Designing a minibinder against arsenate reductase

A cysteine, set in a loop between an arginine and a serine, is the landmark of this site on arsenate reductase from Pseudomonadota. The enzyme reduces arsenate to arsenite. Our binder is a helical miniprotein of 75 residues.

Target sequence: MPEIKIFHNPRCSKSRAALSLLEERGIAAEVVKYLDTPPDLSELKDIFNKLGLASARGMMRVKDDLYKELGLDNPNLDNDALLRAIADHPALLERPIVLANGKAAVGRPLENIEAVL

Starting binder: HSAKFYKKKEKEEQKKIDELSKKVPPKDRRLQQHISNFRFYLNELKRLGKYDPSVSPELIEDGEDYIDYIEKELQ

Predicted starting complex, target first:
């Protein structure tokens, strides 16, 4: 399996830029179209840990209407509840996310990805 | 019309574009009309976003990303 993985949405310009960066560097990455093949809770916990986040909100689309509709801004929700929400609703996942070298980065801005390569 | 109205209309057009793009040629008049409608609603959301905080910059970026992607795929 490739050492490098990207959680990708081809409909997102930031996600396309991240994939192009990897291709320009000659990096063979596993491309996961997470809306087609959603990560399960175990995979989401792995991403969360590799990102080094205090809150799972750092890997969520918190300004999206779905996030608001699901009431996910409630401060009483713990990280497990937030990660379960992403598992149930993959569209909540912030993109792109690159896993590389035992670390992870959210490519917003794109330069975050360079730091883990 | 309100931001809520235009958000709903934009989503409805996206659904129709996604359904039709699988079934009809790129130049199909109905498909092109739905693309035009989507752009109209997106432009209205951009205008309202100057005054209405419920229209986030991310909403606008997502709409532009989507329609740019669709138009490239149809070429």
């Amino acid at each position: 399996m490739p050492e490098i993985k990207i959680f990708h949405n081809p409909r997102c310009s930031k996600s396309r830029a991240a994939l192009s960066l990897l291709e320009e560097r000659g990096i063979a990455a596993e491309v996961v179209k997470y809306l087609d093949t959603p990560p399960d809770l175990s995979e989401l916990k792995d991403i969360f840990n590799k990102l080094g986040l205090a809150s799972a909100r750092g890997m969520m689309r918190v300004k999206d209407d779905l996030y608001k509709e699901l009431g996910l801004d409630n401060p009483n929700l713990d990280n497990d509840a937030l990660l379960r929400a992403i598992a149930d609703h993959p569209a909540l996942l912030e993109r792109p996310i690159v896993l590389a070298n035992g670390k992870a980065a959210v490519g917003r801005p794109l330069e975050n990805i360079e730091a883990v390569l | 019309h309100s931001a809520k109205f235009y958000k709903k209309k934009e989503k409805e057009e996206q659904k129709k574009i996604d359904e039709l793009s699988k079934k009809v040629p790129p130049k199909d008049r109905r498909l092109q009309q739905h693309i035009s409608n989507f752009r109209f609603y997106l432009n209205e959301l951009k205008r309202l976003g100057k005054y209405d905080p419920s229209v986030s910059p991310e909403l606008i970026e997502d709409g532009e990303d989507y329609i740019d992607y669709i138009e490239k795929e149809l070429q």

All structures and outcomes here are computed from a structural model, and none has been verified by experiment. Each mutant is built on and compared with the best design so far, called the template. Substitutions always refer to the binder. The first template is the starting design, which has no dependable modelled position on the target.

1. Upon Glu61Tyr/Tyr69Met, the complex with the target is predicted to form less readily. Both positions lie in the binder's third helix, which loses a negative charge and has an aromatic ring moved along its length. Neither template nor mutant is placed reliably, so contacts cannot explain the loss or assign it to either substitution. The template stays.

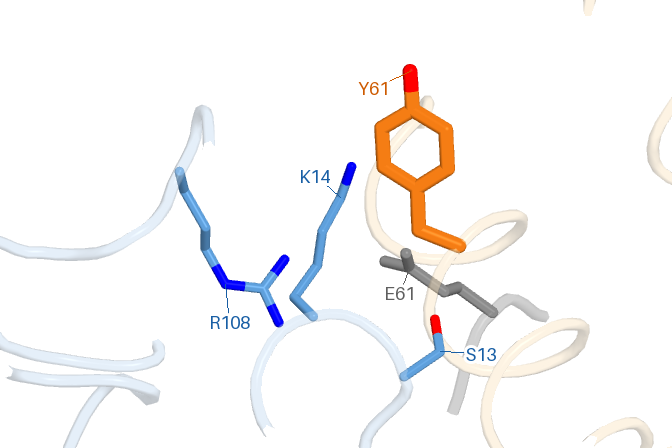
Glu61Tyr near target Ser13, Lys14 and Arg108, with the old side chain in gray, the new one in orange and the target's residues in blue. Each close-up shows one of several predicted models, with close polar atoms joined by dashes; only those that persist from model to model count as bonds in the text.

2. Tyr66Gln is predicted to be roughly binding-neutral. A large aromatic side chain in the third helix gives way to a flexible, polar amide. The binder's position is uncertain before and after, so this says little about what the residue might do in a settled interface. Tyr66 is kept.

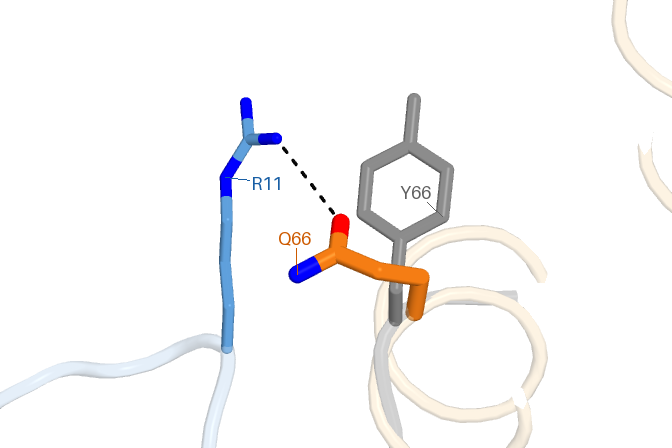
Tyr66Gln shown with target Arg11.

3. Variant Asp65Asn, modelled against the target, shows a loss in affinity. Asparagine has nearly the shape of aspartate but lacks its charge, which suggests that the carboxylate is useful at this third-helix position. With neither design clearly docked, no particular contact accounts for the result. Asp65 remains.

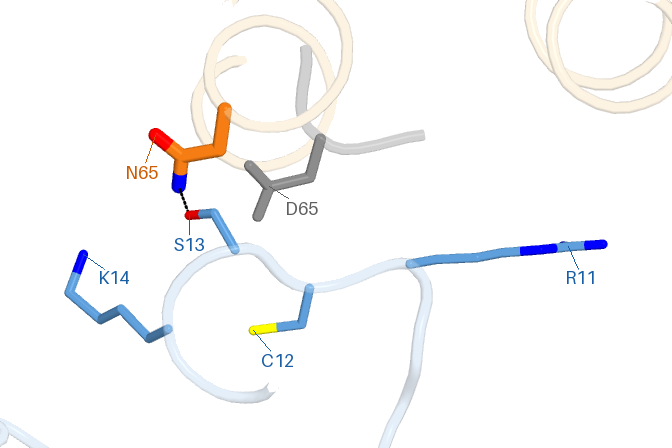
Asp65Asn beside target Arg11, Cys12, Ser13 and Lys14.

4. Upon Glu58Ile, the complex is expected to form about as readily as before. An acid early in the third helix becomes a branched hydrocarbon, a considerable change in chemistry. The binder still finds no definite place on the target, so there are no contacts to compare, and the template is unchanged.

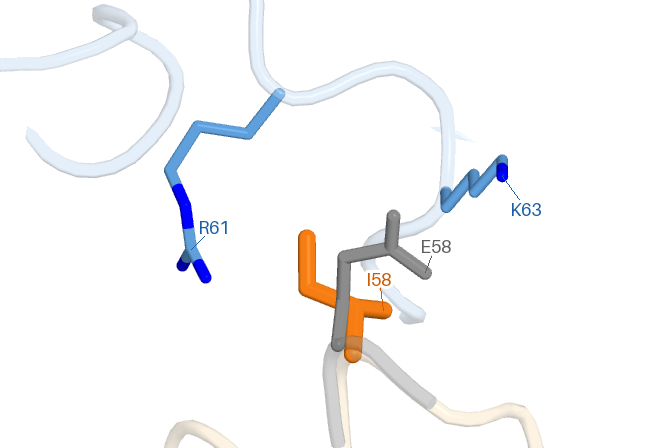
Glu58Ile with target Arg61 and Lys63.

5. Asp68Gln/Tyr69Trp is a predicted gain for binding. The binder now takes up a defined position, in which its Gln68 hydrogen-bonds to target Arg16 and its Trp69 rests against target Arg11. Glutamine reaches farther from the third helix than aspartate, and tryptophan offers a broad, electron-rich face that suits an arginine. Either could help, and we cannot divide the credit. The double mutant becomes the template.

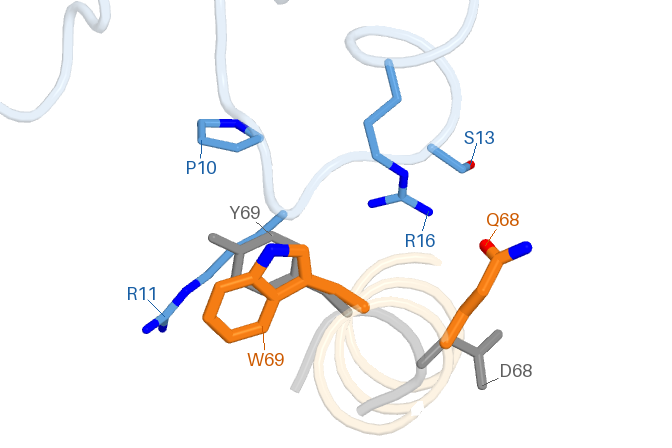
Asp68Gln/Tyr69Trp among target Pro10, Arg11, Ser13 and Arg16.

6. Variant Gln14Glu/Asp65His, modelled against the target, shows a large loss in affinity. In the template, binder Gln14 in the first helix only grazes target Arg11. Binder Asp65 is far more engaged, lying against target Cys12 and Ser13 and hydrogen-bonding to both the backbone and the side chain of Ser13. The mutant loses its defined position altogether. A bulky imidazole probably cannot replace a small carboxylate here, in keeping with the earlier loss from Asp65Asn, although Gln14Glu may contribute. Neither is retained.

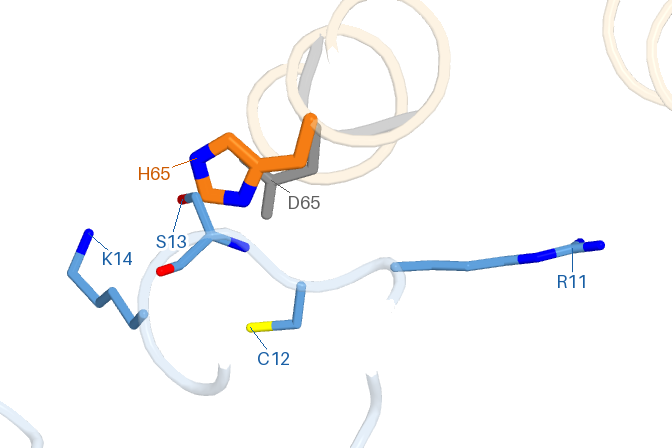
Asp65His, with the mutant laid onto the template's pose, near target Arg11, Cys12, Ser13 and Lys14.

7. Upon Lys72Met, the complex is predicted to form much more readily. Binder Lys72, late in the third helix, has no lasting contact with the target, whereas Met72 lies against target Arg16. Methionine is about as long and flexible as lysine but uncharged. It can plausibly cover the arginine's hydrocarbon stem without bringing a second positive charge close to it. Met72 joins the template.

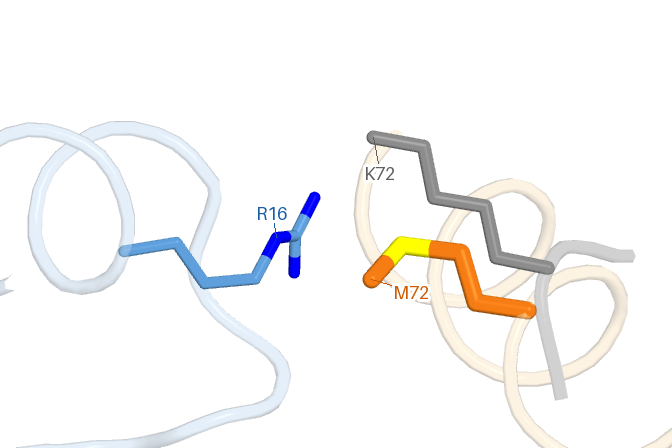
Lys72Met next to target Arg16.

8. Asp62Asn is a large loss for predicted binding. Binder Asp62, in the third helix, forms salt bridges with target Arg61 and Arg95, though it also sits near the like charge of target Asp64. Asn62 hydrogen-bonds to target Arg61 and Asp64, and binder Glu58 comes to rest against that aspartate as well. The salt bridges are gone, however, and they appear to be worth much more than relief from the repulsion. Asp62 stays.

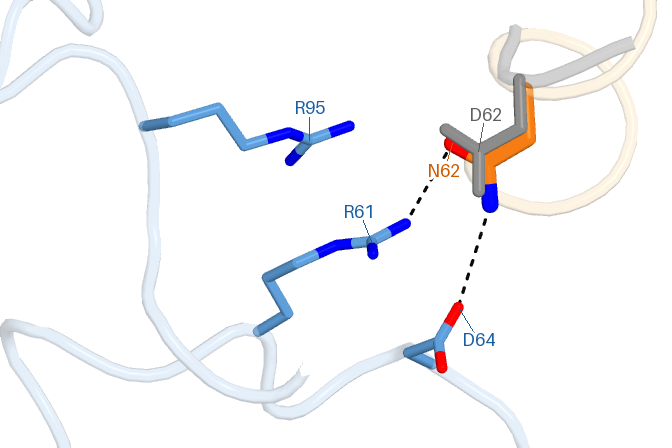
Asp62Asn with target Arg61, Asp64 and Arg95.

9. Variant Glu58Asn, modelled against the target, shows a large gain in affinity. Binder Glu58 merely leans on target Lys63. Asn58 keeps that contact, adds one with target Arg61 and hydrogen-bonds to target Asp64. In the neighbouring binder loop, Ser56 also gains a hydrogen bond to the backbone of target Lys63. A short amide can donate a hydrogen bond to an aspartate, which a glutamate would repel. Isoleucine cannot donate one either, though it was tried before the binder had settled. Asn58 is carried forward.

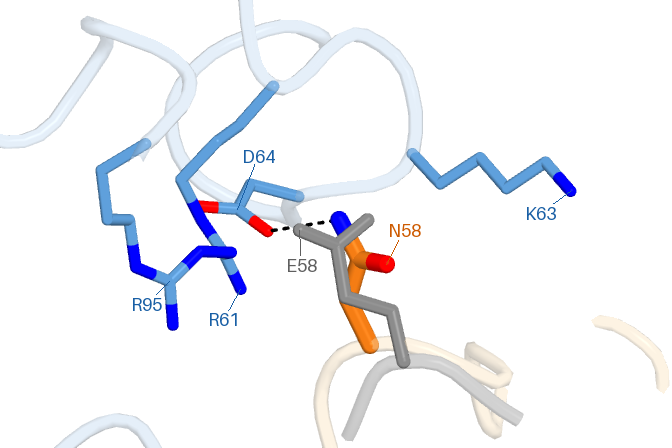
Glu58Asn among target Arg61, Lys63, Asp64 and Arg95.

10. Upon Lys7Tyr/Asn58Glu, the complex is expected to form far less readily. Binder Lys7, in the first helix, has a salt bridge with the target's Asp65, which Tyr7 exchanges for a hydrogen bond and close packing. Restoring Glu58 leaves that position touching only target Lys63, and the hydrogen bond from binder Ser56 disappears too. Since this undoes the previous large gain, the reversion may be explanation enough, and the effect of Tyr7 remains unknown. The template stands.

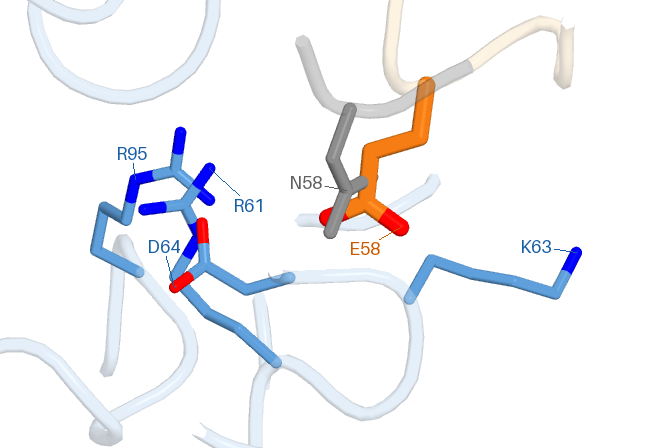
Asn58Glu with target Arg61, Lys63, Asp64 and Arg95.

11. Asp18Asn/Ser56Thr is predicted to be a large loss for binding. Binder Asp18, in the first helix, has a salt bridge with target Arg11, which Asn18 scarcely reaches. Thr56 loses the serine's hydrogen bond to the backbone of target Lys63 and only brushes the target's Lys63, Asp65 and Lys68. Binder Asn58 also loses its hold on target Arg61 and Asp64, perhaps because threonine's extra methyl group shifts the loop. With damage in both regions, neither substitution can be singled out, and both are dropped.

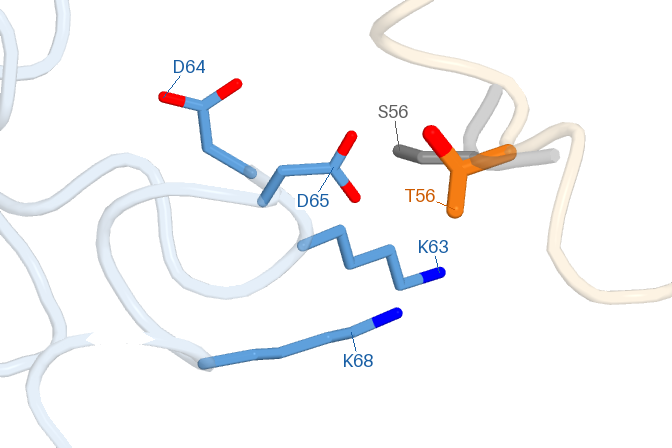
Ser56Thr near the target's Lys63, Asp64, Asp65 and Lys68.

12. Variant Asp62Glu, modelled against the target, shows a large loss in affinity. Glu62 keeps the salt bridges with target Arg61 and Arg95 and remains near target Asp64, while binder Glu61 even gains a salt bridge with target Arg61. The contacts therefore do not explain the loss. The extra methylene may strain the fit or make the side chain costlier to hold still. Taken with Asp62Asn, this suggests that both charge and length matter, and aspartate is retained.

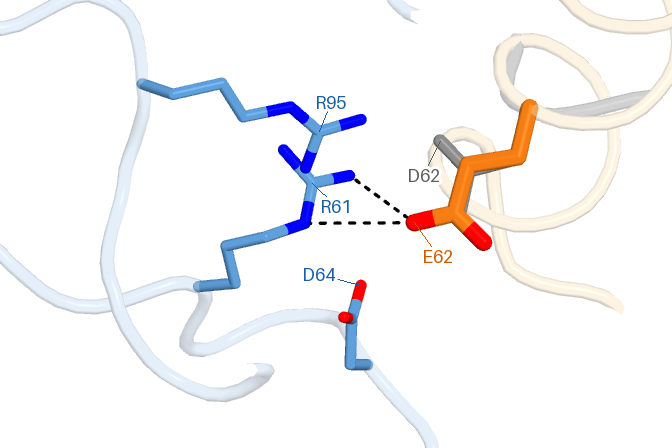
Asp62Glu beside target Arg61, Asp64 and Arg95.

13. Upon Tyr66Ala, the complex is predicted to form much less readily. The ring of binder Tyr66 lies against target Arg11, whereas alanine's methyl group hardly makes contact. The likely cost is the lost cover over the arginine. Tyr66Gln made little difference earlier, but glutamine is longer than alanine and that template had no settled interface to lose. We keep Tyr66.

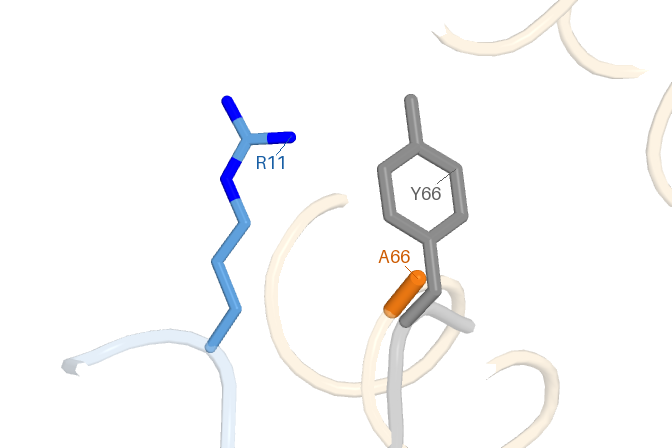
Tyr66Ala next to target Arg11.

14. Tyr66Glu/Gln68Ser is a large loss for computed binding. Glu66 replaces the ring's packing with a salt bridge to target Arg11, and Ser68 still hydrogen-bonds to target Arg16, as glutamine does. On paper both arginines remain well partnered. Given the alanine result, the missing ring is a reasonable suspect, but the shorter serine could also be responsible. Neither substitution is adopted.

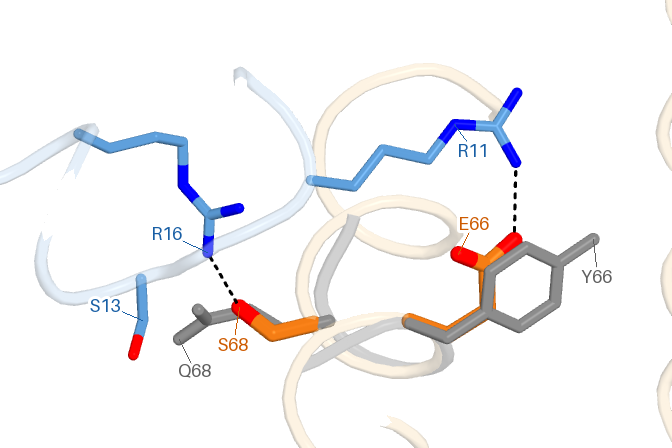
Tyr66Glu/Gln68Ser with target Arg11, Ser13 and Arg16.

15. Variant Asp18Gln, modelled against the target, shows a loss in affinity. The salt bridge from binder Asp18 to target Arg11 gives way to a glancing contact, much as it does with asparagine. This time the substitution is made alone, so position 18 clearly matters to the prediction, probably through its negative charge. Asp18 stays in the template.

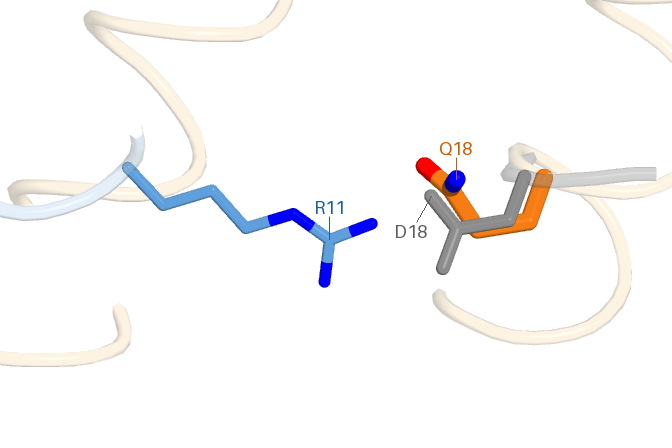
Asp18Gln beside target Arg11.

16. Upon Asp18Tyr/Asp62Ser, the complex is expected to form far less readily. The mutant removes the acid that pairs with target Arg11 along with the one that pairs with target Arg61 and Arg95, and it can no longer be placed with any certainty. Neither a phenol nor a small hydroxyl supplies the missing charge. The result agrees with the single substitutions at both positions, though their shares here are unknown. The template is unchanged.

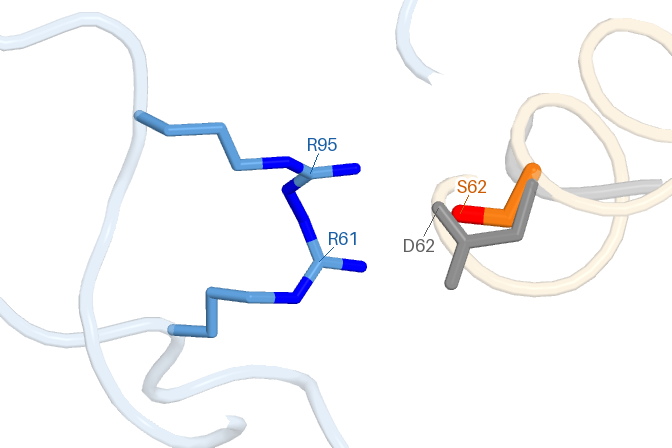
Asp62Ser, with the mutant laid onto the template's pose, near target Arg61 and Arg95.

17. Gln68Glu is predicted to be about binding-neutral. The hydrogen bond from binder Gln68 to target Arg16 becomes a salt bridge, made by a side chain of the same length. An added charge need not help, since the attraction may be offset by the cost of stripping water from the carboxylate. Position 68 seems to accept either residue, and Gln68 is kept.

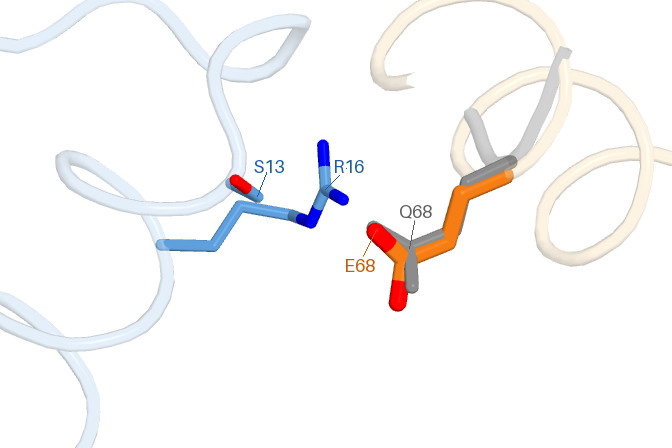
Gln68Glu with target Ser13 and Arg16.

18. Variant Asn58Tyr/Asp62Gln, modelled against the target, shows a large loss in affinity. In the template, these two short side chains together engage target Arg61, Lys63, Asp64 and Arg95. With the replacements, the binder has no reliable position. Glutamine at 62 is both uncharged and longer, changes that were each costly alone, and tyrosine may be too bulky at 58. Their effects cannot be separated, and neither is kept.

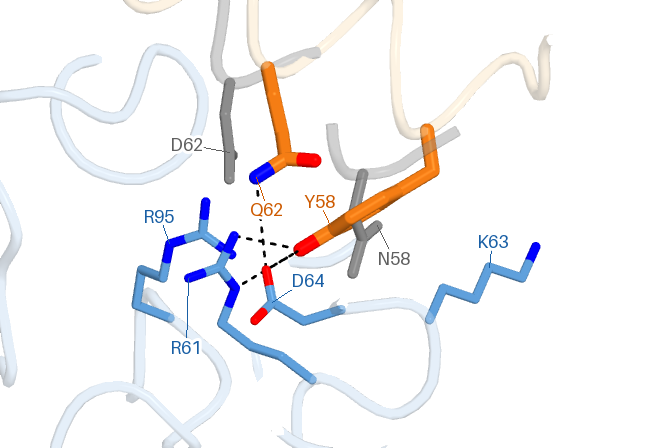
Asn58Tyr/Asp62Gln among target Arg61, Lys63, Asp64 and Arg95.

The best design overall is the template established by mutant 9, carrying Glu58Asn/Asp68Gln/Tyr69Trp/Lys72Met. It is predicted to bind far better than the starting design, and its interface is modelled with confidence.

Final binder: HSAKFYKKKEKEEQKKIDELSKKVPPKDRRLQQHISNFRFYLNELKRLGKYDPSVSPNLIEDGEDYIQWIEMELQ

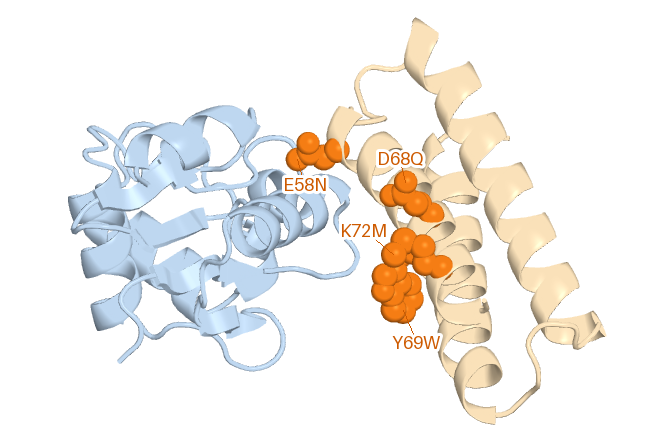
The final complex, with the target in pale blue, the binder in pale orange and the side chains that differ from the start as orange spheres.

What does this arginine-rich site want? The predictions favor a binder whose third helix carries most of the interface, with short acids at its centre. Binder Asp62 pairs with target Arg61 and Arg95, and neither a neutral amide nor a longer acid replaces it. Binder Asp65 fits against target Cys12 and Ser13. Binder Glu61 pairs with target Lys14 and Arg108, although its contribution is never tested alone.

Around these acids, the predictions favor covering the arginines. Target Arg11 takes the aromatic rings of binder Tyr66 and Trp69, together with a salt bridge from Asp18 in the first helix. Target Arg16 takes an uncharged methionine at binder position 72 and glutamine or glutamate at 68. Near the target's acidic residues, the favored arrangement is a short amide at binder position 58, supported by Ser56 against the target backbone and Lys7 opposite the target's Asp65; these last two are changed only in double mutants.

The predictions advise against removing the charge at binder positions 18, 62 or 65, lengthening Asp62, cutting back the ring at 66, or returning to glutamate at 58 or lysine at 72. Even on so positive a surface, an extra acid or an extra salt bridge does not guarantee better predicted binding.